# Designing a minibinder against a DUF6457 domain protein

The target is a DUF6457 domain-containing protein from Micrococcales, and the binder is a helical miniprotein of 65 residues. All structures and binding outcomes here are computed rather than measured.

Target sequence: MGGCPRAGPPPGRGCGTGARRHPGRQQEATMTNLERWVDALASDLDLDPEVVDIGALLDLARDAAHGIERPAAPLTTFVAGYVAGLAAHDGSGRTVQDVLDRTAELALAWTPEPELPGTAAQAETQD

Starting design: SDDKKEILKALLEIAKGNPEAYEIIKKMIDNIDDDDDDDDIITLIIISFILGTIIGEKDYKKLKS

Structure prediction before any mutation:
Amino acid sequence: MGGCPRAGPPPGRGCGTGARRHPGRQQEATMTNLERWVDALASDLDLDPEVVDIGALLDLARDAAHGIERPAAPLTTFVAGYVAGLAAHDGSGRTVQDVLDRTAELALAWTPEPELPGTAAQAETQD
Amino acid sequence: SDDKKEILKALLEIAKGNPEAYEIIKKMIDNIDDDDDDDDIITLIIISFILGTIIGEKDYKKLKS
């Protein structure tokens, strides 16, 4: 005389795999202060803290440093943020992740120009 | 330490065209130690993204207005 002895747990099976898993990209102790800083700054400036994916930003910065040069890392994240801020309101449907992915592609494909490029190979520091 | 200075100069150069961005970046740079450690670089990377996002949002609203 068997029944179903276990009332199953709640279904919690989403279709996708993005079940709020933020795995080992989080650095533990150092990230606590950085995360608090990011949350405070974003909230004070009316930016959704969810758009600041620290791990993704560090990955983009690494791609920029390796694909272009080290000083390009914060410049690249700045430009990505600028484009993402435009995209948030322009109706394009581009997400922040779309912008970061595109920016990483460009950084990894960058070829340094030897002399007078139409594109600055590195930040113009000569004023 | 020279890399950090190049990064800071590049950020300020970009911000010259936007006075709000310039003031924000300058203020945050004043809060960074002179030591060239990984926490300072990570902070710059994240601050740069946040500032860019805010400026892009503001610039879009000006174009729409």

The binder's third helix lies along a largely hydrophobic target surface. Its Ile42, Ile45, Ile46, Phe49 and Ile50 meet nonpolar side chains, while farther along Glu57 and Asp59 hydrogen-bond to target His89 and Tyr82. The first helix adds Ile7, Leu11 and Ile14, which cover the target's Pro71 to Phe78 stretch. Each mutant is built on the working design, the best so far, and compared with it.

## 1. A10L

Computed for A10L: essentially unaltered binding to the target. In the binder's first helix, alanine and leucine alike only graze target Leu75, so the extra bulk finds no new packing. Ala10 stays.

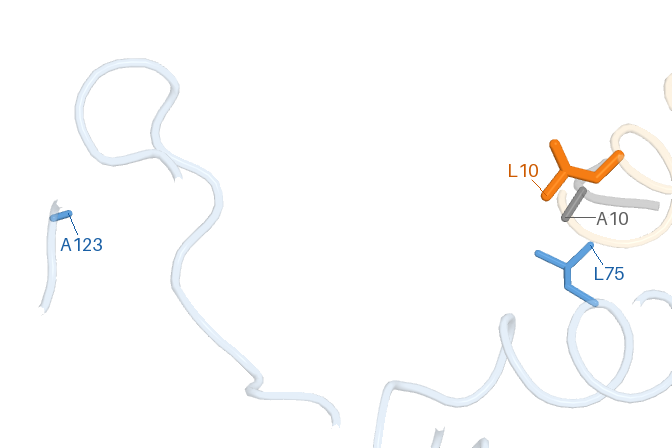
A10L near target Leu75 and Ala123, with the old side chain gray, the new one orange and target residues blue. Dashes in these pictures mark polar contacts in a single prediction; some don't hold up in repeat predictions, and the text doesn't count them.

## 2. I45S

In the presence of I45S, predicted binding appears unaffected. Serine keeps the contact and backbone hydrogen bond with target Thr77 but gives up Leu57, Leu58 and Ala61. Binder Ile46 also loses target Val38 and Ile54. The contacts do not explain why these losses cost so little. Ile45 stays.

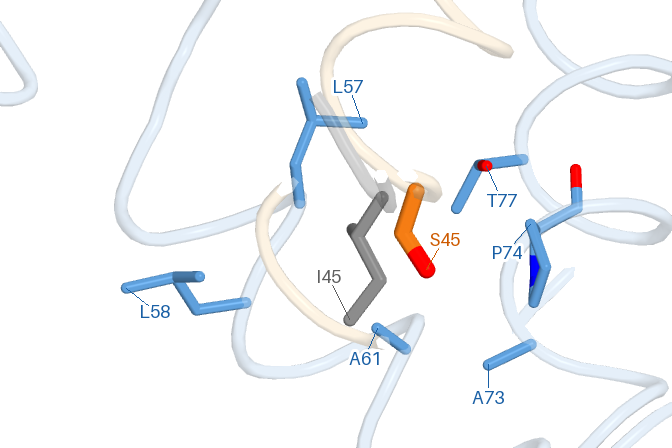
I45S among target Leu57, Leu58, Ala61 and Thr77.

## 3. D39E

In simulations of the complex, the D39E mutant is predicted to bind about as favorably as the working design. The third-helix aspartate only brushes target Thr30, and glutamate, with the same charge, has no lasting partner. The mutation is set aside.

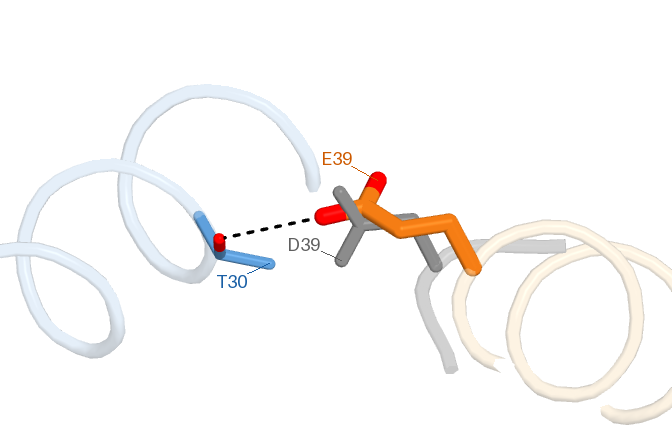
D39E beside target Thr30.

## 4. K16F

According to the prediction, K16F makes the binder no better or worse at holding the target. Neither side chain at this first-helix position engages the target, so the aromatic ring has nothing there to pack against. Lys16 stays.

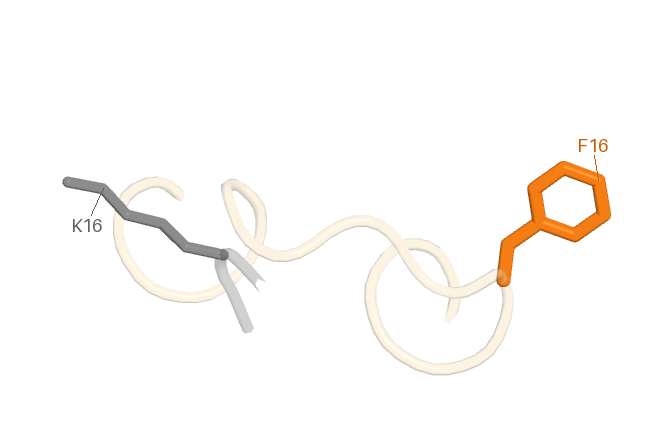
K16F, with the old binder overlaid on the new pose and no target residue close enough to draw.

## 5. E23R/T43R

The E23R/T43R mutant is predicted to be a far better binder than the working design. In the second helix, Arg23 replaces a noncontacting glutamate and forms a salt bridge with target Asp44. In the third, Arg43 lies against target Trp37, which threonine barely reached. Binder Ile24 and Ile46 also gain packing on target Leu41 and Trp37, respectively.

Arginine suits both an acidic partner and an aromatic ring, so either mutation could be responsible. Both enter the working design.

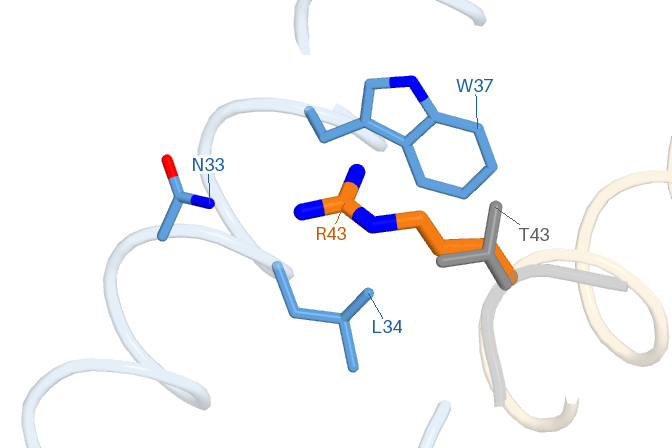
T43R beside target Asn33, Leu34 and Trp37.

## 6. I14L/F49Y/T53S

Computed for I14L/F49Y/T53S: much weaker binding. Binder Leu14 still meets target Phe78, but Tyr49 loses target Val52, Val96 and Leu100, and Ser53 loses one of threonine's hydrogen bonds to target Gly81. Binder Ile45 and Ile50 also shed leucine contacts. A hydroxyl in the nonpolar pocket around position 49 is a plausible culprit, though it is not tested alone. All three are dropped.

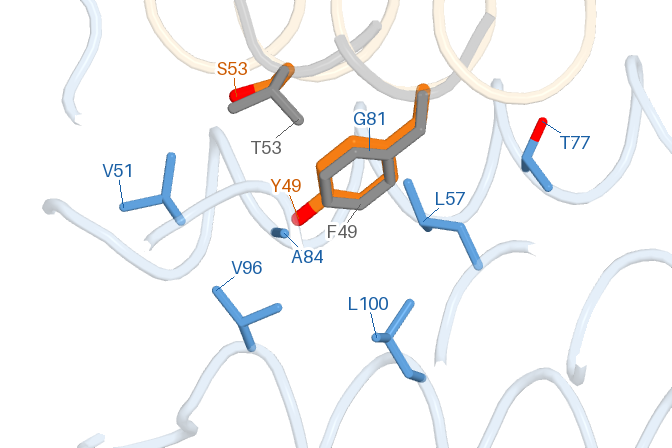
F49Y and T53S among target Leu57, Thr77, Gly81, Val96 and Leu100.

## 7. L11V/I41L

With L11V/I41L, predicted binding appears greatly diminished. Shortening binder Leu11 to valine removes its packing on target Phe78, while the new leucine at binder position 41 only skims target Arg70 and Pro74. Binder Ile45 trades target Leu58 for Ala73. The lost reach to Phe78 may be the main cost, but the two mutations are not separated. Neither is kept.

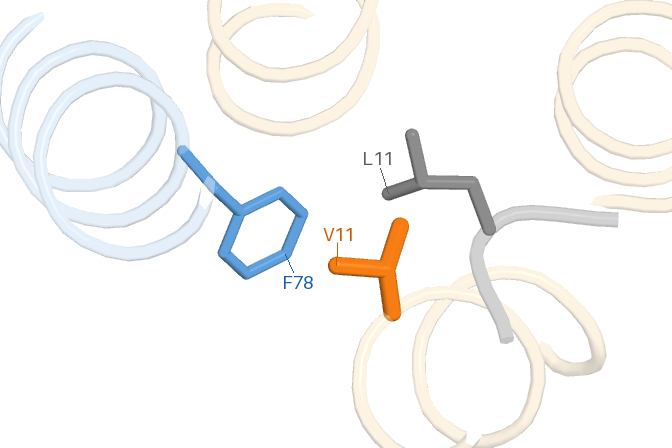
L11V beside target Phe78.

## 8. E20K

In simulations, the E20K mutant is predicted to bind more favorably than the working design. The second-helix glutamate had only fleeting contact with target Asp44 and Leu45. Lysine packs on Asp44 and hydrogen-bonds to its backbone. Replacing a negative charge with a positive one beside an acidic residue probably helps too. Lys20 is carried forward.

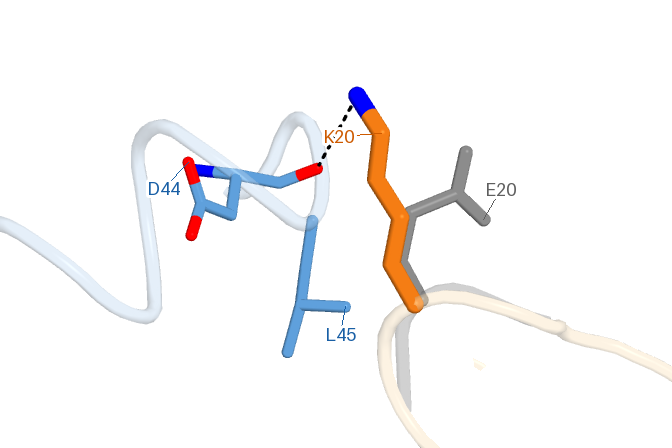
E20K beside target Asp44 and Leu45.

## 9. I45S

According to the prediction, I45S makes the present working design worse at holding the target. Serine again keeps target Thr77 while losing Leu57, Leu58 and Ala61, and binder Ile46 loses target Ile54. Similar losses were tolerated in mutant 2, so the value of this packing seems to depend on the surrounding design. Ile45 stays.

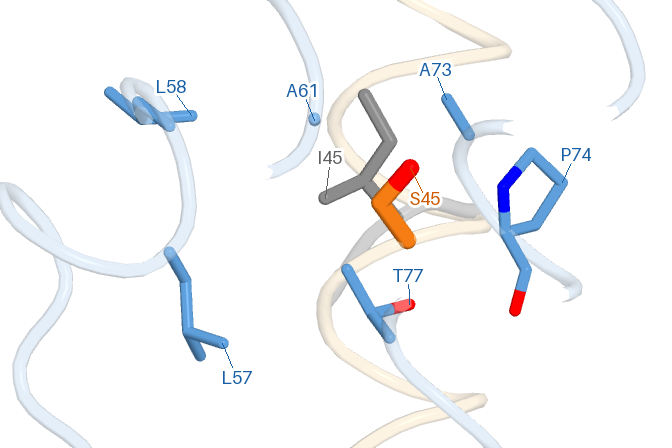
I45S among target Leu57, Leu58, Ala61, Ala73, Pro74 and Thr77.

## 10. I46V

The I46V mutant is predicted to be about as good a binder as the working design. Valine, one carbon smaller, keeps target Trp37 but lets go of Leu34, Val38 and Ile54. Those contacts appear dispensable here, yet trimming brings no gain, and Ile46 stays.

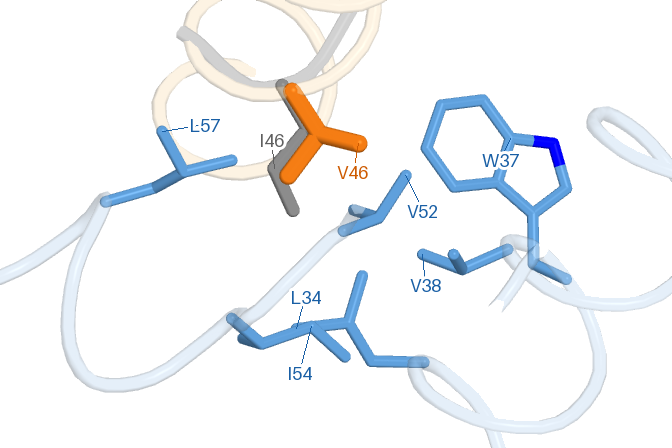
I46V among target Leu34, Trp37, Val38 and Ile54.

## 11. I46A/I47V/I54F

Computed for I46A/I47V/I54F: weaker binding. Binder Ala46 makes only glancing contacts, although Val47 now packs on target Trp37. Binder Phe54 meets target Leu45, as isoleucine did. Elsewhere, contacts shift, with losses at target Leu45, Leu47 and Phe78. Alanine may be too small where valine sufficed, but the other mutations could share the blame. None is kept.

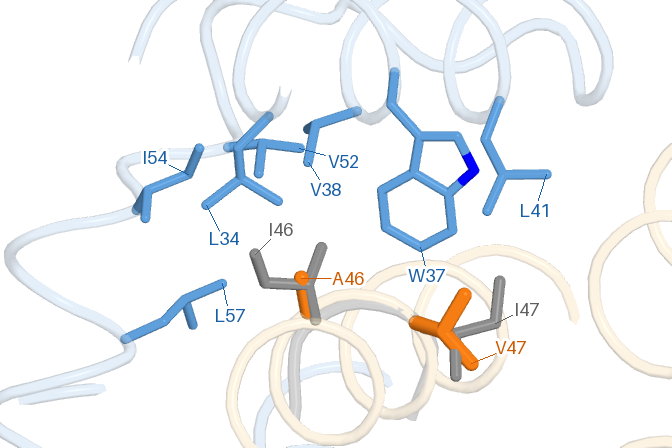
I46A and I47V near target Trp37, Val38, Leu41 and Ile54.

## 12. I14L/I41M/T53Y

In the presence of I14L/I41M/T53Y, predicted binding appears enhanced. Binder Leu14 preserves the contact with target Phe78, and Met41 reaches target Pro74, where isoleucine had no steady partner. Tyr53 keeps target Leu47 and Gly81 and spreads over Val51, Ala84, Gly85 and Ala88. The backbone-to-backbone hydrogen bond with Gly81 survives, though threonine's other bond to it is lost, as is the one from binder Gly52 to target Tyr82.

Glycines and alanines leave room on a helix surface for a broad ring, which makes Tyr53 an appealing but unproven explanation. All three are carried forward.

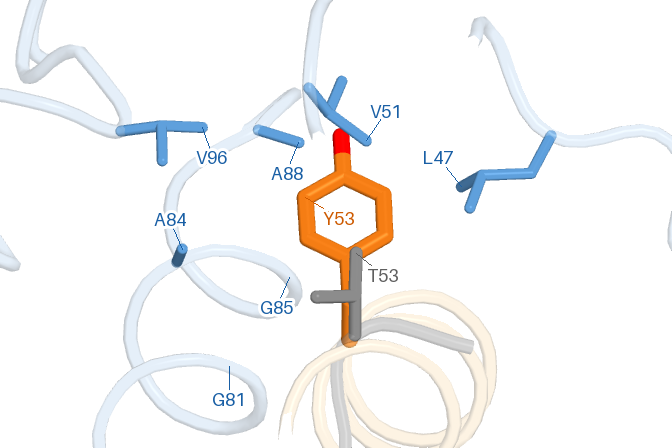
T53Y against target Leu47, Val51, Gly81, Ala84, Gly85 and Ala88.

## 13. E6M/I42R/I46V

In simulations, the E6M/I42R/I46V mutant is predicted to bind about as favorably as the working design. Binder position 6 stays out of contact. Arg42 retains packing on target Leu34 and Leu58, presumably through its hydrocarbon stem, and Val46 again holds only target Trp37. The working design is unchanged.

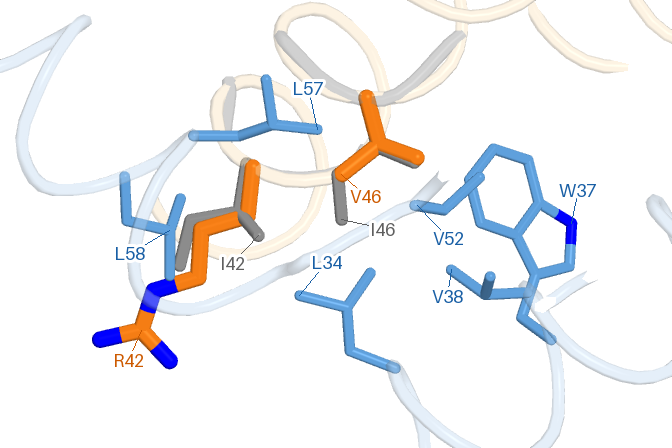
I46V and I42R near target Leu34, Trp37, Val38 and Leu58, with the old binder overlaid on the new pose.

## 14. N31A/D38E

According to the prediction, N31A/D38E leaves the binder's hold on the target much the same. These positions, in the second and third helices, have no stable target contact before or after. Neither mutation is adopted.

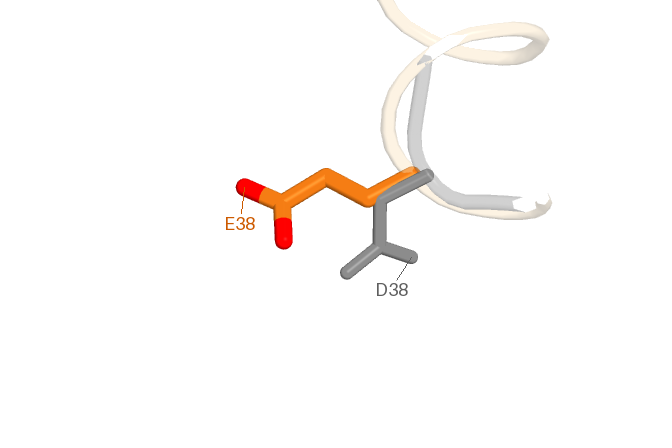
D38E, with no target residue close enough to draw.

## 15. D3M/I42R/I47T

The D3M/I42R/I47T mutant is predicted to bind about as well as the working design. Binder Met3 and Arg42 keep their predecessors' partners, target Pro71 and the Leu34 and Leu58 pair. Thr47 adds a hydrogen bond to target Trp37 and packs on target Leu41, but binder Lys20 loses its bond to target Asp44. Gains and losses may cancel, and nothing is carried forward.

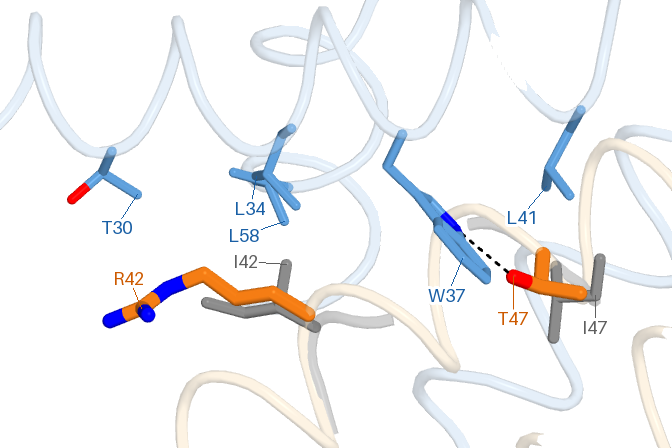
I42R and I47T near target Leu34, Trp37, Leu41 and Leu58.

## 16. I46M/G56Y

Computed for I46M/G56Y: much weaker binding. Binder Met46 extends to target Leu57 and Leu58, and Tyr56 covers target Tyr82, Gly85, Leu86 and His89, which glycine scarcely touched or missed altogether. However, binder Tyr53 loses target Ala88, and Glu57 loses target Gly85 and its hydrogen bond to His89. The new ring may crowd this end of the helix, although Met46 cannot be cleared. More contacts need not mean a better fit, and both mutations are dropped.

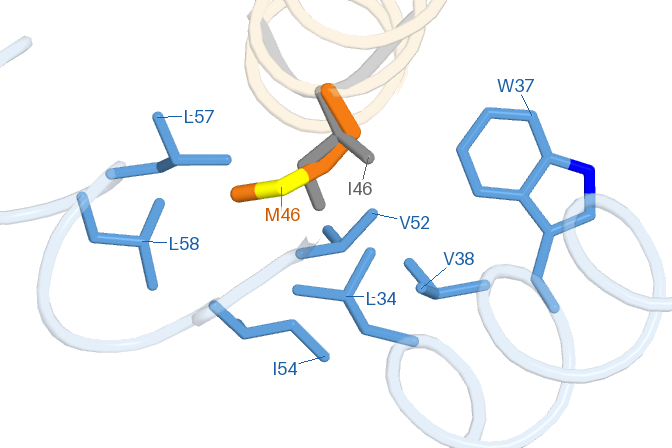
I46M among target Trp37, Val38, Ile54, Leu57 and Leu58.

## 17. I24T/I42R/S48G

With I24T/I42R/S48G, predicted binding appears diminished. Binder Thr24 keeps target Leu41 but loses Leu45. Gly48 barely reaches target Pro74 and Phe78, where serine packed, and binder Leu11 also loses Phe78. Arg42 keeps the usual contacts and was tolerated in mutants 13 and 15, so suspicion falls on the two smaller residues. Glycine may also loosen the helix. None is kept.

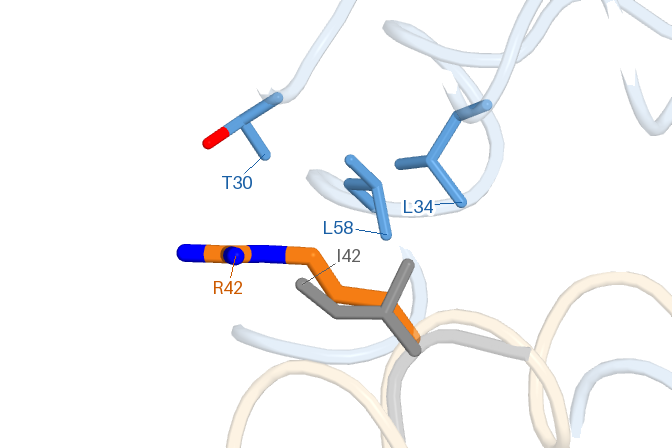
I42R beside target Thr30, Leu34 and Leu58.

## 18. D37S

In simulations, the D37S mutant is predicted to bind about as favorably as the working design. This binder loop position has no steady target contact with either side chain, and Asp37 stays.

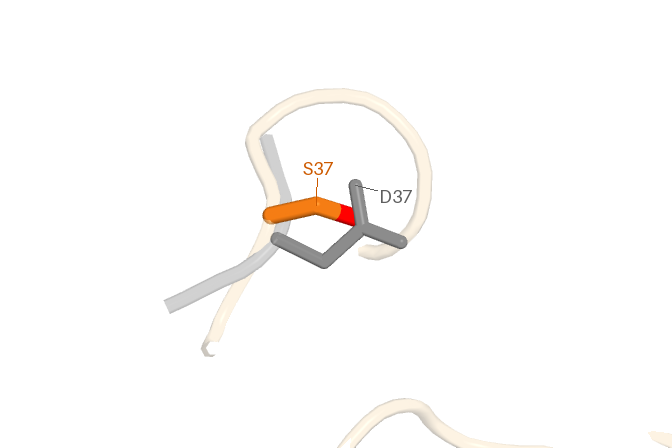
D37S, with no target residue close enough to draw.

## What the target wants

The best design is mutant 12, which carries I14L/E20K/E23R/I41M/T43R/T53Y. It is predicted to bind far better than the start, with a confidently modelled interface.

Final design: SDDKKEILKALLELAKGNPKAYRIIKKMIDNIDDDDDDDDMIRLIIISFILGYIIGEKDYKKLKS

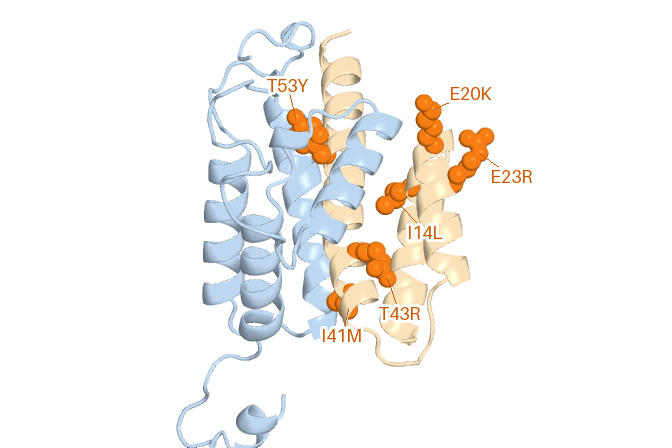
The final complex, with the target pale blue, the binder pale orange and side chains that differ from the start as orange spheres.

The predictions favor a hydrophobic face on the binder's third helix: Phe49 in the pocket lined by target Val52, Leu57, Val96 and Leu100, flanked by Ile45, Ile50 and isoleucine or valine at 46. The best design also lays Tyr53 over the target's small residues from Gly81 to Ala88 and Met41 on target Pro74. Binder Leu11, Leu14 and Ser48 cover target Phe78, while Glu57 and Asp59 hydrogen-bond to target His89 and Tyr82.

At the edges, the predictions favor positive charge. Lys20, beside target Asp44, is the only gain traced to a single mutation. Arg43 on target Trp37 and Arg23 are predicted to help as a pair, although Arg23's salt bridge is not among the final model's contacts.

The predictions argue against serine at binder position 45 once these charges are present. Because they were tried only in combination, there is less certain reason to avoid tyrosine at 49 or 56 and smaller residues at 11, 24 or 48, as well as alanine at 46. Mutations at binder positions that stay clear of the target bring no computed benefit.